# Tuning a nanobody against an OmpR/PhoB-type domain protein

The target, an OmpR/PhoB-type domain-containing protein from the Rhizobium/Agrobacterium group: MKKSITPAPVFLKFTGYMIQDFEMFESLDGVLLLGLYHLTKKERNELNTFLASLLRSDISDRLIGDLWNTSNAEFGAEGKGIRWLLNRTVELIEGDDGTDGYYLRRS

The starting nanobody: QVQLQESGGGLVQPGGSLRLSCAASGFTFSTDEMRWYRQAPGEEREFVAFISPDGSITNYADSVKGRFTISRDNGKNTLYLQMNSLKPEDTAVYFCVAIDRRTRQSWGQGTQVTVSS

The two are predicted to dock like this:
Amino acid sequence: MKKSITPAPVFLKFTGYMIQDFEMFESLDGVLLLGLYHLTKKERNELNTFLASLLRSDISDRLIGDLWNTSNAEFGAEGKGIRWLLNRTVELIEGDDGTDGYYLRRS
Amino acid sequence: QVQLQESGGGLVQPGGSLRLSCAASGFTFSTDEMRWYRQAPGEEREFVAFISPDGSITNYADSVKGRFTISRDNGKNTLYLQMNSLKPEDTAVYFCVAIDRRTRQSWGQGTQVTVSS
């Protein structure tokens, strides 16, 4: 039984762009996209593999929150909010984000 | 057509409380990030608070942190702002803003809040 999650290195790189200045961003998607645009396509795939596998598991909100608290992010939220952010990140990477490919092209 | 209608503004004494509401129609409220902005006369519009589509993430401008609470009821398509410990500096027109998944903004007409002794 896992009591902590070891973050993938790309997760630490990604969360390094999760800055606290929400007033600058047009949306929460904008915060996530800042991080994603700084990753190579290979790195985005690695991040997606880590997040998708994590989110398919029975991971608790507490453990998701702990993962975020040990990351490089400048802001926090309750584990339920972090779960939402990570699910949205997967949606953005995979292109199933309700925008028909507006942000991240897969071609 | 996106429609946002704010209500609950008014005149209140310093230290008082108000609860603003924003009724939404014409779009899928539950998939939009929602925000409150405010604008005092002669000033630029100022960010107040945001809330994620499912309500699980909130954040606030430093000037209102600890005094204001943003919330939403996706079942009623309504956004709220609970404003406590009001100060004269909070006097402004308050706007409800919806942000869709393409980061397009839709703005309400605003409701006046006046904090005066």
């Amino acid at each position: 039984m896992k009591k902590s999650i070891t973050p993938a290195p790309v997760f630490l790189k990604f969360t390094g762009y999760m800055i606290q200045d929400f007033e600058m961003f047009e949306s929460l998607d904008g915060v996530l996209l800042l991080g994603l645009y700084h990753l190579t396509k290979k790195e985005r795939n690695e991040l997606n593999t880590f997040l998708a596998s994590l989110l398919r598991s029975d991971i608790s909100d507490r453990l998701i929150g702990d993962l975020w608290n040990t990351s490089n992010a400048e802001f926090g939220a309750e584990g339920k909010g972090i779960r939402w952010l990570l699910n949205r990140t997967v949606e953005l990477i995979e292109g199933d984000d309700g925008t028909d490919g507006y942000y991240l092209r897969r071609s | 057509q996106v429609q946002l209608q704010e209500s609950g503004g008014g005149l209140v004494q310093p230290g008082g409380s108000l609860r603003l509401s924003c009724a939404a129609s014409g779009f899928t409220f539950s998939t939009d990030e929602m925000r409150w902005y405010r604008q005092a006369p002669g000033e630029e519009r100022e960010f107040v608070a945001f809330i994620s589509p499912d309500g699980s993430i909130t954040n606030y401008a430093d000037s209102v942190k600890g005094r204001f609470t943003i919330s939403r009821d996706n079942g009623k398509n309504t956004l709220y702002l609970q404003m406590n410990s009001l100060k004269p500096e909070d006097t402004a027109v308050y706007f409800c803003v919806a942000i869709d998944r393409r980061t397009r903004q839709s703005w309400g007409q605003g409701t006046q809040v006046t904090v005066s002794s």

The nanobody's CDR2 rests on target helices that present Phe22, Leu28, Gly81, Trp84 and Leu85. CDR1 meets the target's Phe25 to Leu28 stretch, and CDR3 reaches the loop carrying the target's Thr99, Tyr102 and Tyr103.

Every structure and binding effect here is a computed estimate, not a measurement. Residues are numbered sequentially along each chain, without an antibody scheme. Each variant changes the nanobody and is compared with the baseline, the best design so far.

## Arg35→Leu

Of the baseline and the Arg35→Leu variant, the baseline is predicted to bind far better. In CDR1, Arg35 hydrogen-bonds to the backbone of target Phe25 and lies against Glu26. Leucine cannot make that bond, which may be why no reliable complex emerges.

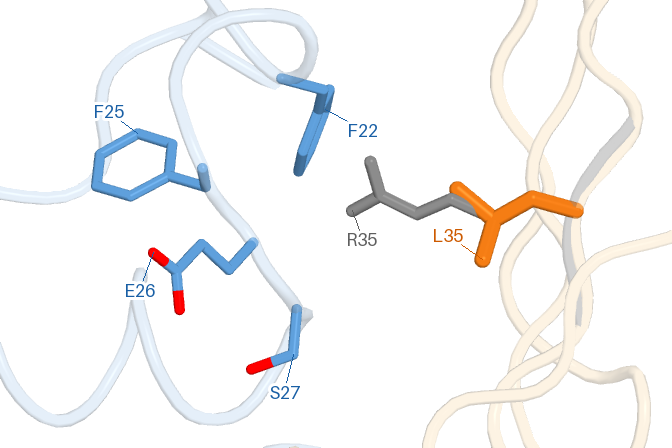
Arg35→Leu, overlaid on the baseline pose near target Phe25 and Glu26, with the old side chain gray, the new one orange and target residues blue. These views use one predicted model apiece and draw its polar contacts as dashes; the text follows the consensus of the predictions, so the two can differ.

## Ile99→Met

The binder takes Ile99→Met, and a large predicted impairment follows. This CDR3 isoleucine only grazes target Glu26 and Ser27, yet methionine leaves the binding mode uncertain. Such light contact doesn't explain the loss.

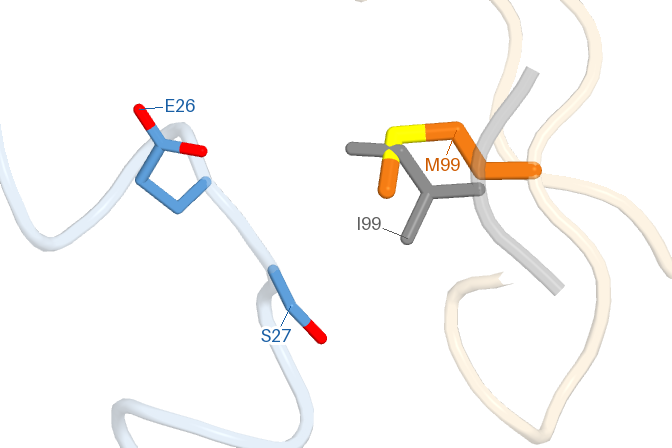
Ile99→Met beside target Glu26 and Ser27.

## Asp54→Ile

In silico, Asp54→Ile should lower affinity sharply. Asp54 in CDR2 sits against target Trp84. A greasy side chain might seem a natural partner for tryptophan, but this variant finds no dependable placement.

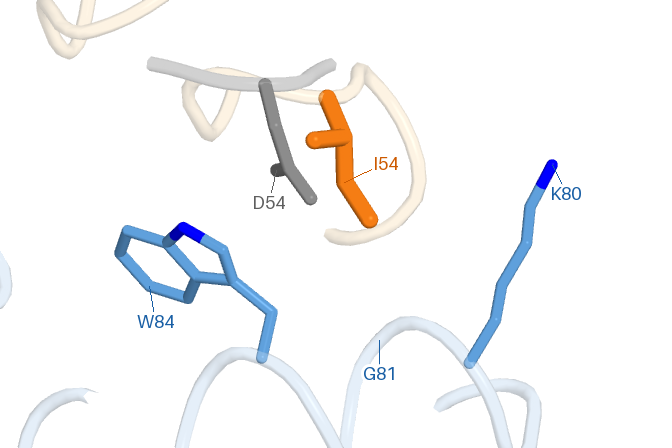
Asp54→Ile near target Lys80, Gly81 and Trp84.

## Arg35→Ile + Ser52→Pro

Here's the deal with Arg35→Ile + Ser52→Pro: predicted binding is far worse, with no convincing complex. Isoleucine gives up the arginine's bond to target Phe25, while proline stiffens CDR2 where serine brushes target Leu28. Either could be responsible.

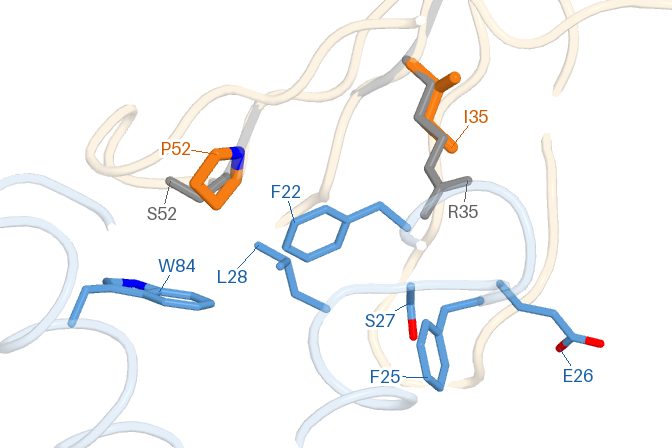
Arg35→Ile + Ser52→Pro, overlaid on the baseline pose near target Phe25, Glu26 and Leu28.

## Phe50→Met

Between the baseline and the Phe50→Met variant, the better predicted binder is the variant. Methionine keeps this CDR2 position's contacts with target Phe22 and Leu28. Elsewhere, binder Glu33 now packs against target Leu28, and binder Thr103 against target Ser27, so dropping the bulky ring may let the surfaces settle together. Met50 joins the baseline.

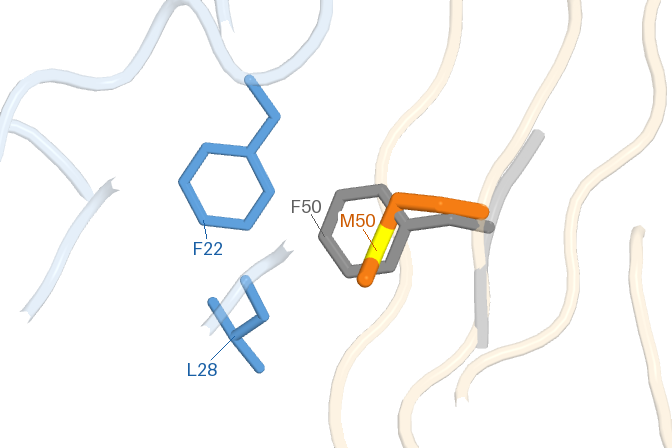
Phe50→Met against target Phe22 and Leu28.

## Ile99→Leu

Changing Ile99→Leu is expected to impair binding. Leucine presses more firmly on target Ser27, but binder Arg35 loses its bond to target Phe25, and binder Glu33 and Thr103 lose packing. With methionine also faring poorly, isoleucine's branched shape may help position its neighbors.

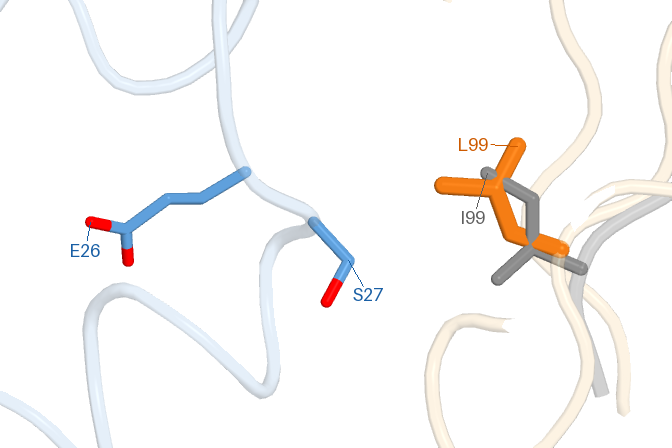
Ile99→Leu beside target Glu26 and Ser27.

## Asp54→Asn

Asp54→Asn should reduce modelled affinity. Asparagine still meets target Trp84, but over in CDR3, Arg102 and Thr103 lose hydrogen bonds to target Thr99 and Ser27. The two side chains are nearly the same shape, suggesting that aspartate's charge matters.

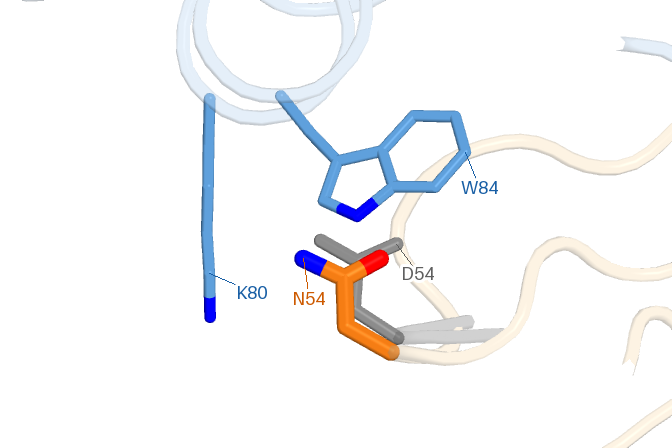
Asp54→Asn near target Lys80 and Trp84.

## Pro53→Met

The story with Pro53→Met is much weaker predicted binding. Both residues lie against target Trp84, so the contacts offer no explanation. Proline's rigidity may hold the CDR2 turn in shape.

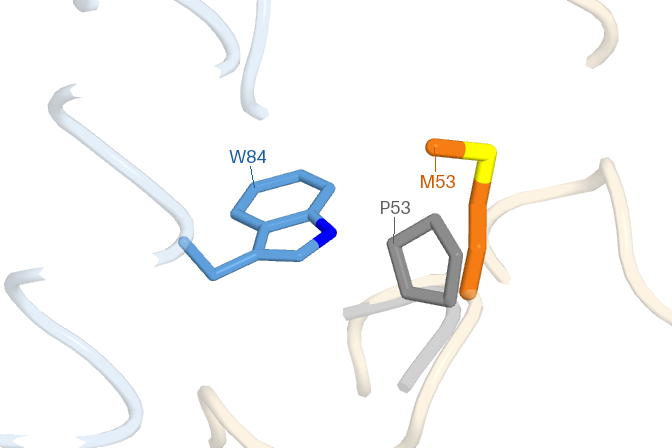
Pro53→Met against target Trp84.

## Ser56→Ile + Arg102→Thr

Set against Ser56→Ile + Arg102→Thr, the baseline is by far the better predicted binder. Ser56 in CDR2 touches target Lys80, while Arg102 in CDR3 bonds to the backbone of target Thr99 and lies along Thr99 and Tyr102. The variant has no trustworthy pose, and the pairing hides each change's share.

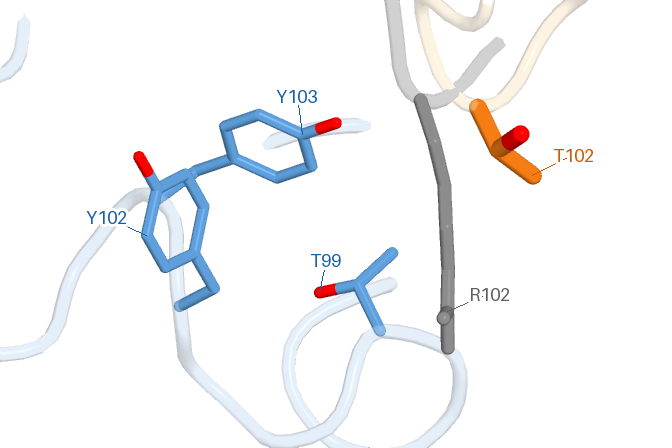
Arg102→Thr near target Thr99, Tyr102 and Tyr103.

## Arg102→Tyr

With Arg102→Tyr, what follows is a steep drop in predicted binding. The new tyrosine touches target Thr99 and makes a backbone bond to target Tyr103, but loses arginine's bond to Thr99 and its packing on target Tyr102. Binder Thr103 also loses hydrogen bonds. A rigid ring seems a poor substitute for a long, flexible side chain here.

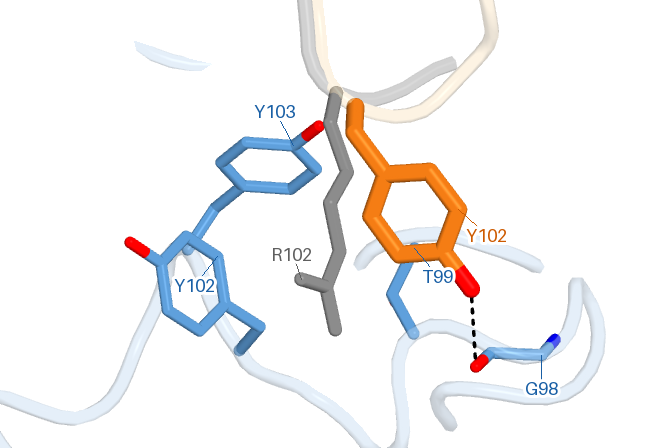
Arg102→Tyr near target Thr99, Tyr102 and Tyr103.

## Asp54→His + Ile57→Leu

In the model, Asp54→His + Ile57→Leu should lower affinity greatly. Histidine hardly reaches target Trp84. Position 57 in CDR2 keeps target Leu28 but trades Gly81, Trp84 and Leu85 for Ala77, suggesting that the loop shifts off that helix.

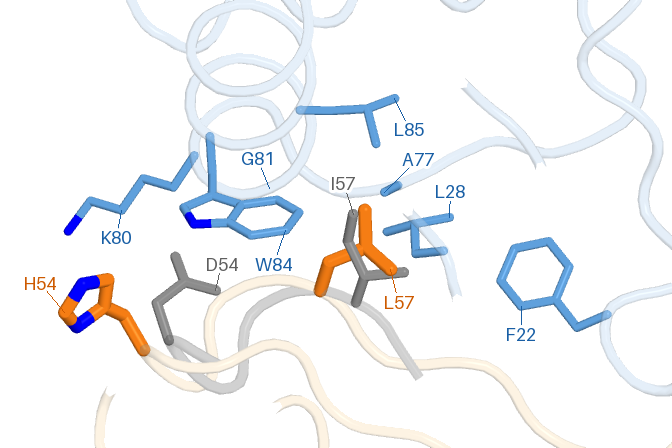
Asp54→His + Ile57→Leu near target Leu28, Ala77, Gly81, Trp84 and Leu85.

## Ile57→Leu

Here's how Ile57→Leu does alone: it is predicted to bind better. Leucine gives up target Trp84 but stays on Leu28, Gly81 and Leu85, where its shape apparently fits well. Binder Ile99 gains packing on target Ser27, and binder Gln105 bonds to the backbone of target Glu26. This points to histidine as the previous variant's problem. Leu57 is carried forward.

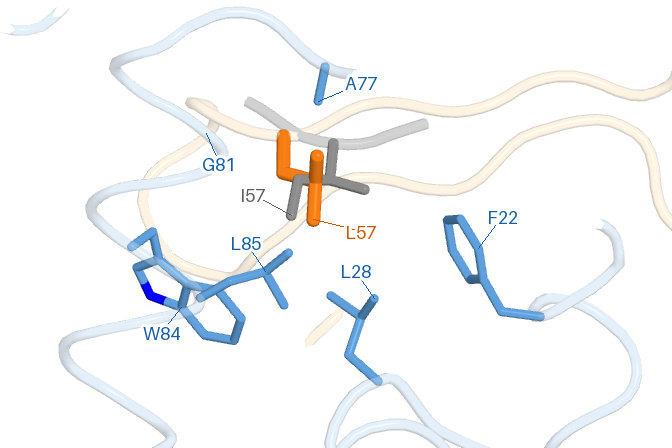
Ile57→Leu among target Leu28, Gly81, Trp84 and Leu85.

## Arg35→Tyr + Asp54→Tyr

Of the baseline and Arg35→Tyr + Asp54→Tyr, predictions heavily favor the baseline. Arg35 bonds here to the backbones of target Glu23 and Phe25, and Asp54 meets target Trp84. With rings at both positions, no credible complex forms, though the blame can't be divided.

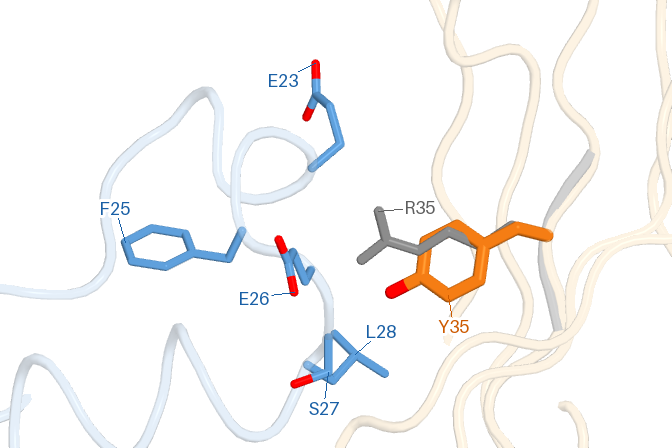
Arg35→Tyr, overlaid on the baseline pose near target Glu23, Phe25 and Glu26.

## Met50→Val + Ser52→Asn

The binder takes Met50→Val + Ser52→Asn, and predicted binding is enhanced. Compact valine still covers target Phe22 and Leu28, and asparagine, like serine, rests on Trp84. Binder Asp54 slips off Trp84 and binder Arg102 loses its bond to target Thr99, so the contacts don't account for the gain. Both changes enter the baseline, with neither credited alone.

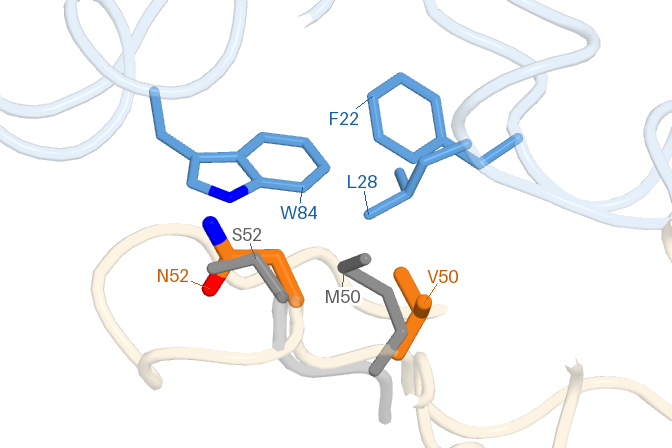
Met50→Val + Ser52→Asn near target Phe22, Leu28 and Trp84.

## Asn59→Ile

In silico, Asn59→Ile should leave affinity about the same. This CDR2 position trades a hydrogen bond to target Gln20 for packing on Phe75, while keeping Phe22. Binder Asp62 picks up Gln20, and binder Arg35 and Ser56 gain bonds to the target backbone. Gains and losses seem to cancel, and Asn59 stays.

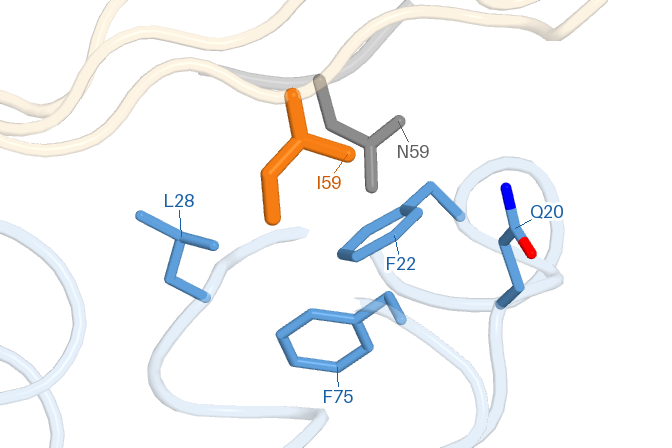
Asn59→Ile near target Gln20, Phe22 and Phe75.

## Leu57→Phe + Thr103→Glu

The deal with Leu57→Phe + Thr103→Glu is roughly unchanged predicted binding. The ring adds contacts with target Phe22, Phe75 and Ala77. In CDR3, glutamate keeps a bond to target Ser27, but loses threonine's bonds to target Tyr103 and puts a negative charge beside target Glu26. The effects may offset each other, and neither change is kept.

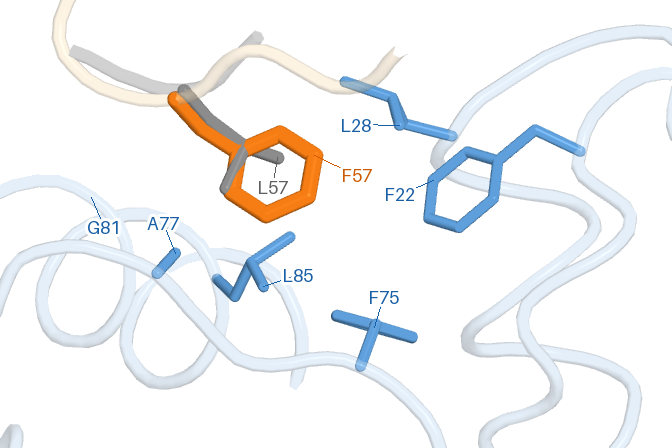
Leu57→Phe among target Phe22, Leu28, Phe75, Ala77, Gly81 and Leu85.

## Asn59→Ser + Arg102→Glu

Between the baseline and Asn59→Ser + Arg102→Glu, the baseline is expected to bind better. Serine keeps target Phe22 but drops the bond to Gln20, and glutamate lets go of target Thr99 and Tyr102. Binder Arg101 gains a salt bridge to target Glu91 but loses hold of target Gly98 and Tyr103. Both changes may contribute.

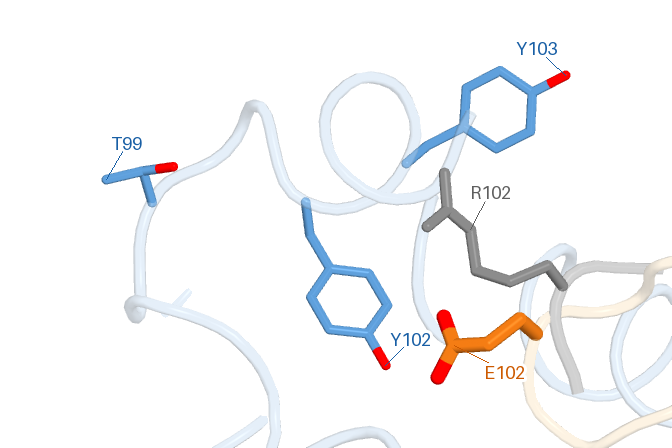
Arg102→Glu near target Thr99, Tyr102 and Tyr103.

## Ser56→Ile

Changing Ser56→Ile brings a severe predicted impairment. Isoleucine keeps target Lys80 and adds Gly81, so lost contact is not the cause. A bulky, branched residue may strain this CDR2 turn, which could also explain the earlier result with Ser56→Ile + Arg102→Thr.

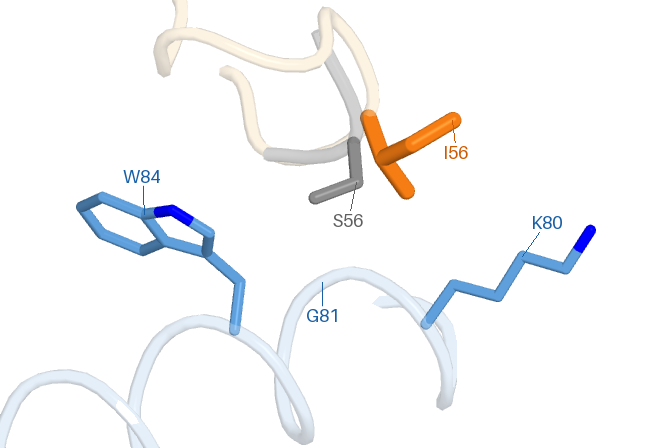
Ser56→Ile near target Lys80, Gly81 and Trp84.

## Val50→Phe

Val50→Phe should lower computed affinity. The restored ring touches target Phe22 and Leu28 just as valine does. Phenylalanine also trails methionine here, suggesting that the spot prefers a slimmer hydrophobic residue. Val50 stays.

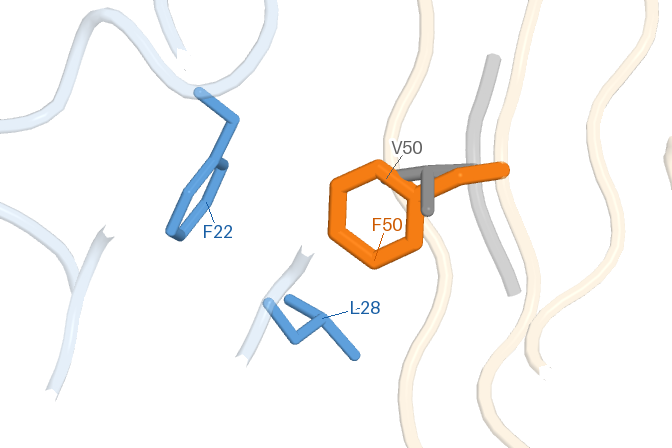
Val50→Phe against target Phe22 and Leu28.

## What this target wants

The best design carries Phe50→Val + Ser52→Asn + Ile57→Leu and is predicted to bind far better than the start, with a confidently modelled interface.

Its sequence: QVQLQESGGGLVQPGGSLRLSCAASGFTFSTDEMRWYRQAPGEEREFVAVINPDGSLTNYADSVKGRFTISRDNGKNTLYLQMNSLKPEDTAVYFCVAIDRRTRQSWGQGTQVTVSS

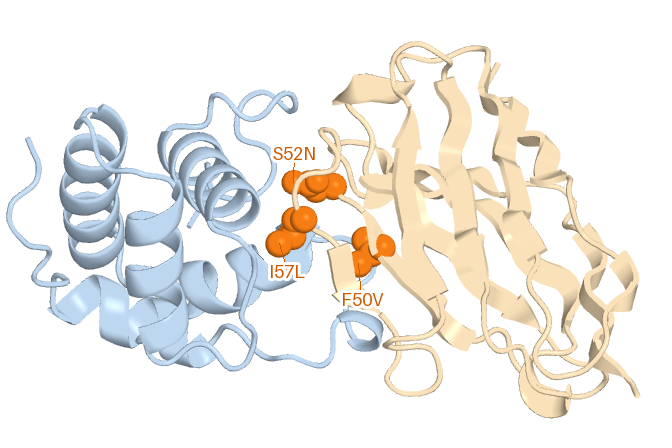
The final complex, with the target pale blue, the binder pale orange and the side chains that differ from the start as orange spheres.

The predictions favor modest aliphatic side chains on the target's hydrophobic patch: valine at binder position 50 against Phe22 and Leu28, and leucine at 57 against Leu28, Gly81 and Leu85. Around target Trp84 and Lys80, they favor a compact CDR2 turn with Asn52, rigid Pro53, charged Asp54 and small Ser56. Binder position 59 accepts either asparagine or isoleucine.

The rest of the modelled interface leans on hydrogen bonds to the target backbone, from binder Glu33 to Leu28, binder Arg35 to Phe25, and binder Arg101 and Thr103 to Tyr103. The predictions also favor keeping binder Arg102 along target Thr99 and Tyr102, and binder Ile99 despite its light contact.

They argue against a ring at binder position 50 or 102, replacing Arg35 or Asp54, and greasy substitutions at 53, 54 or 56. On this surface, extra contacts alone do not reliably improve predicted binding.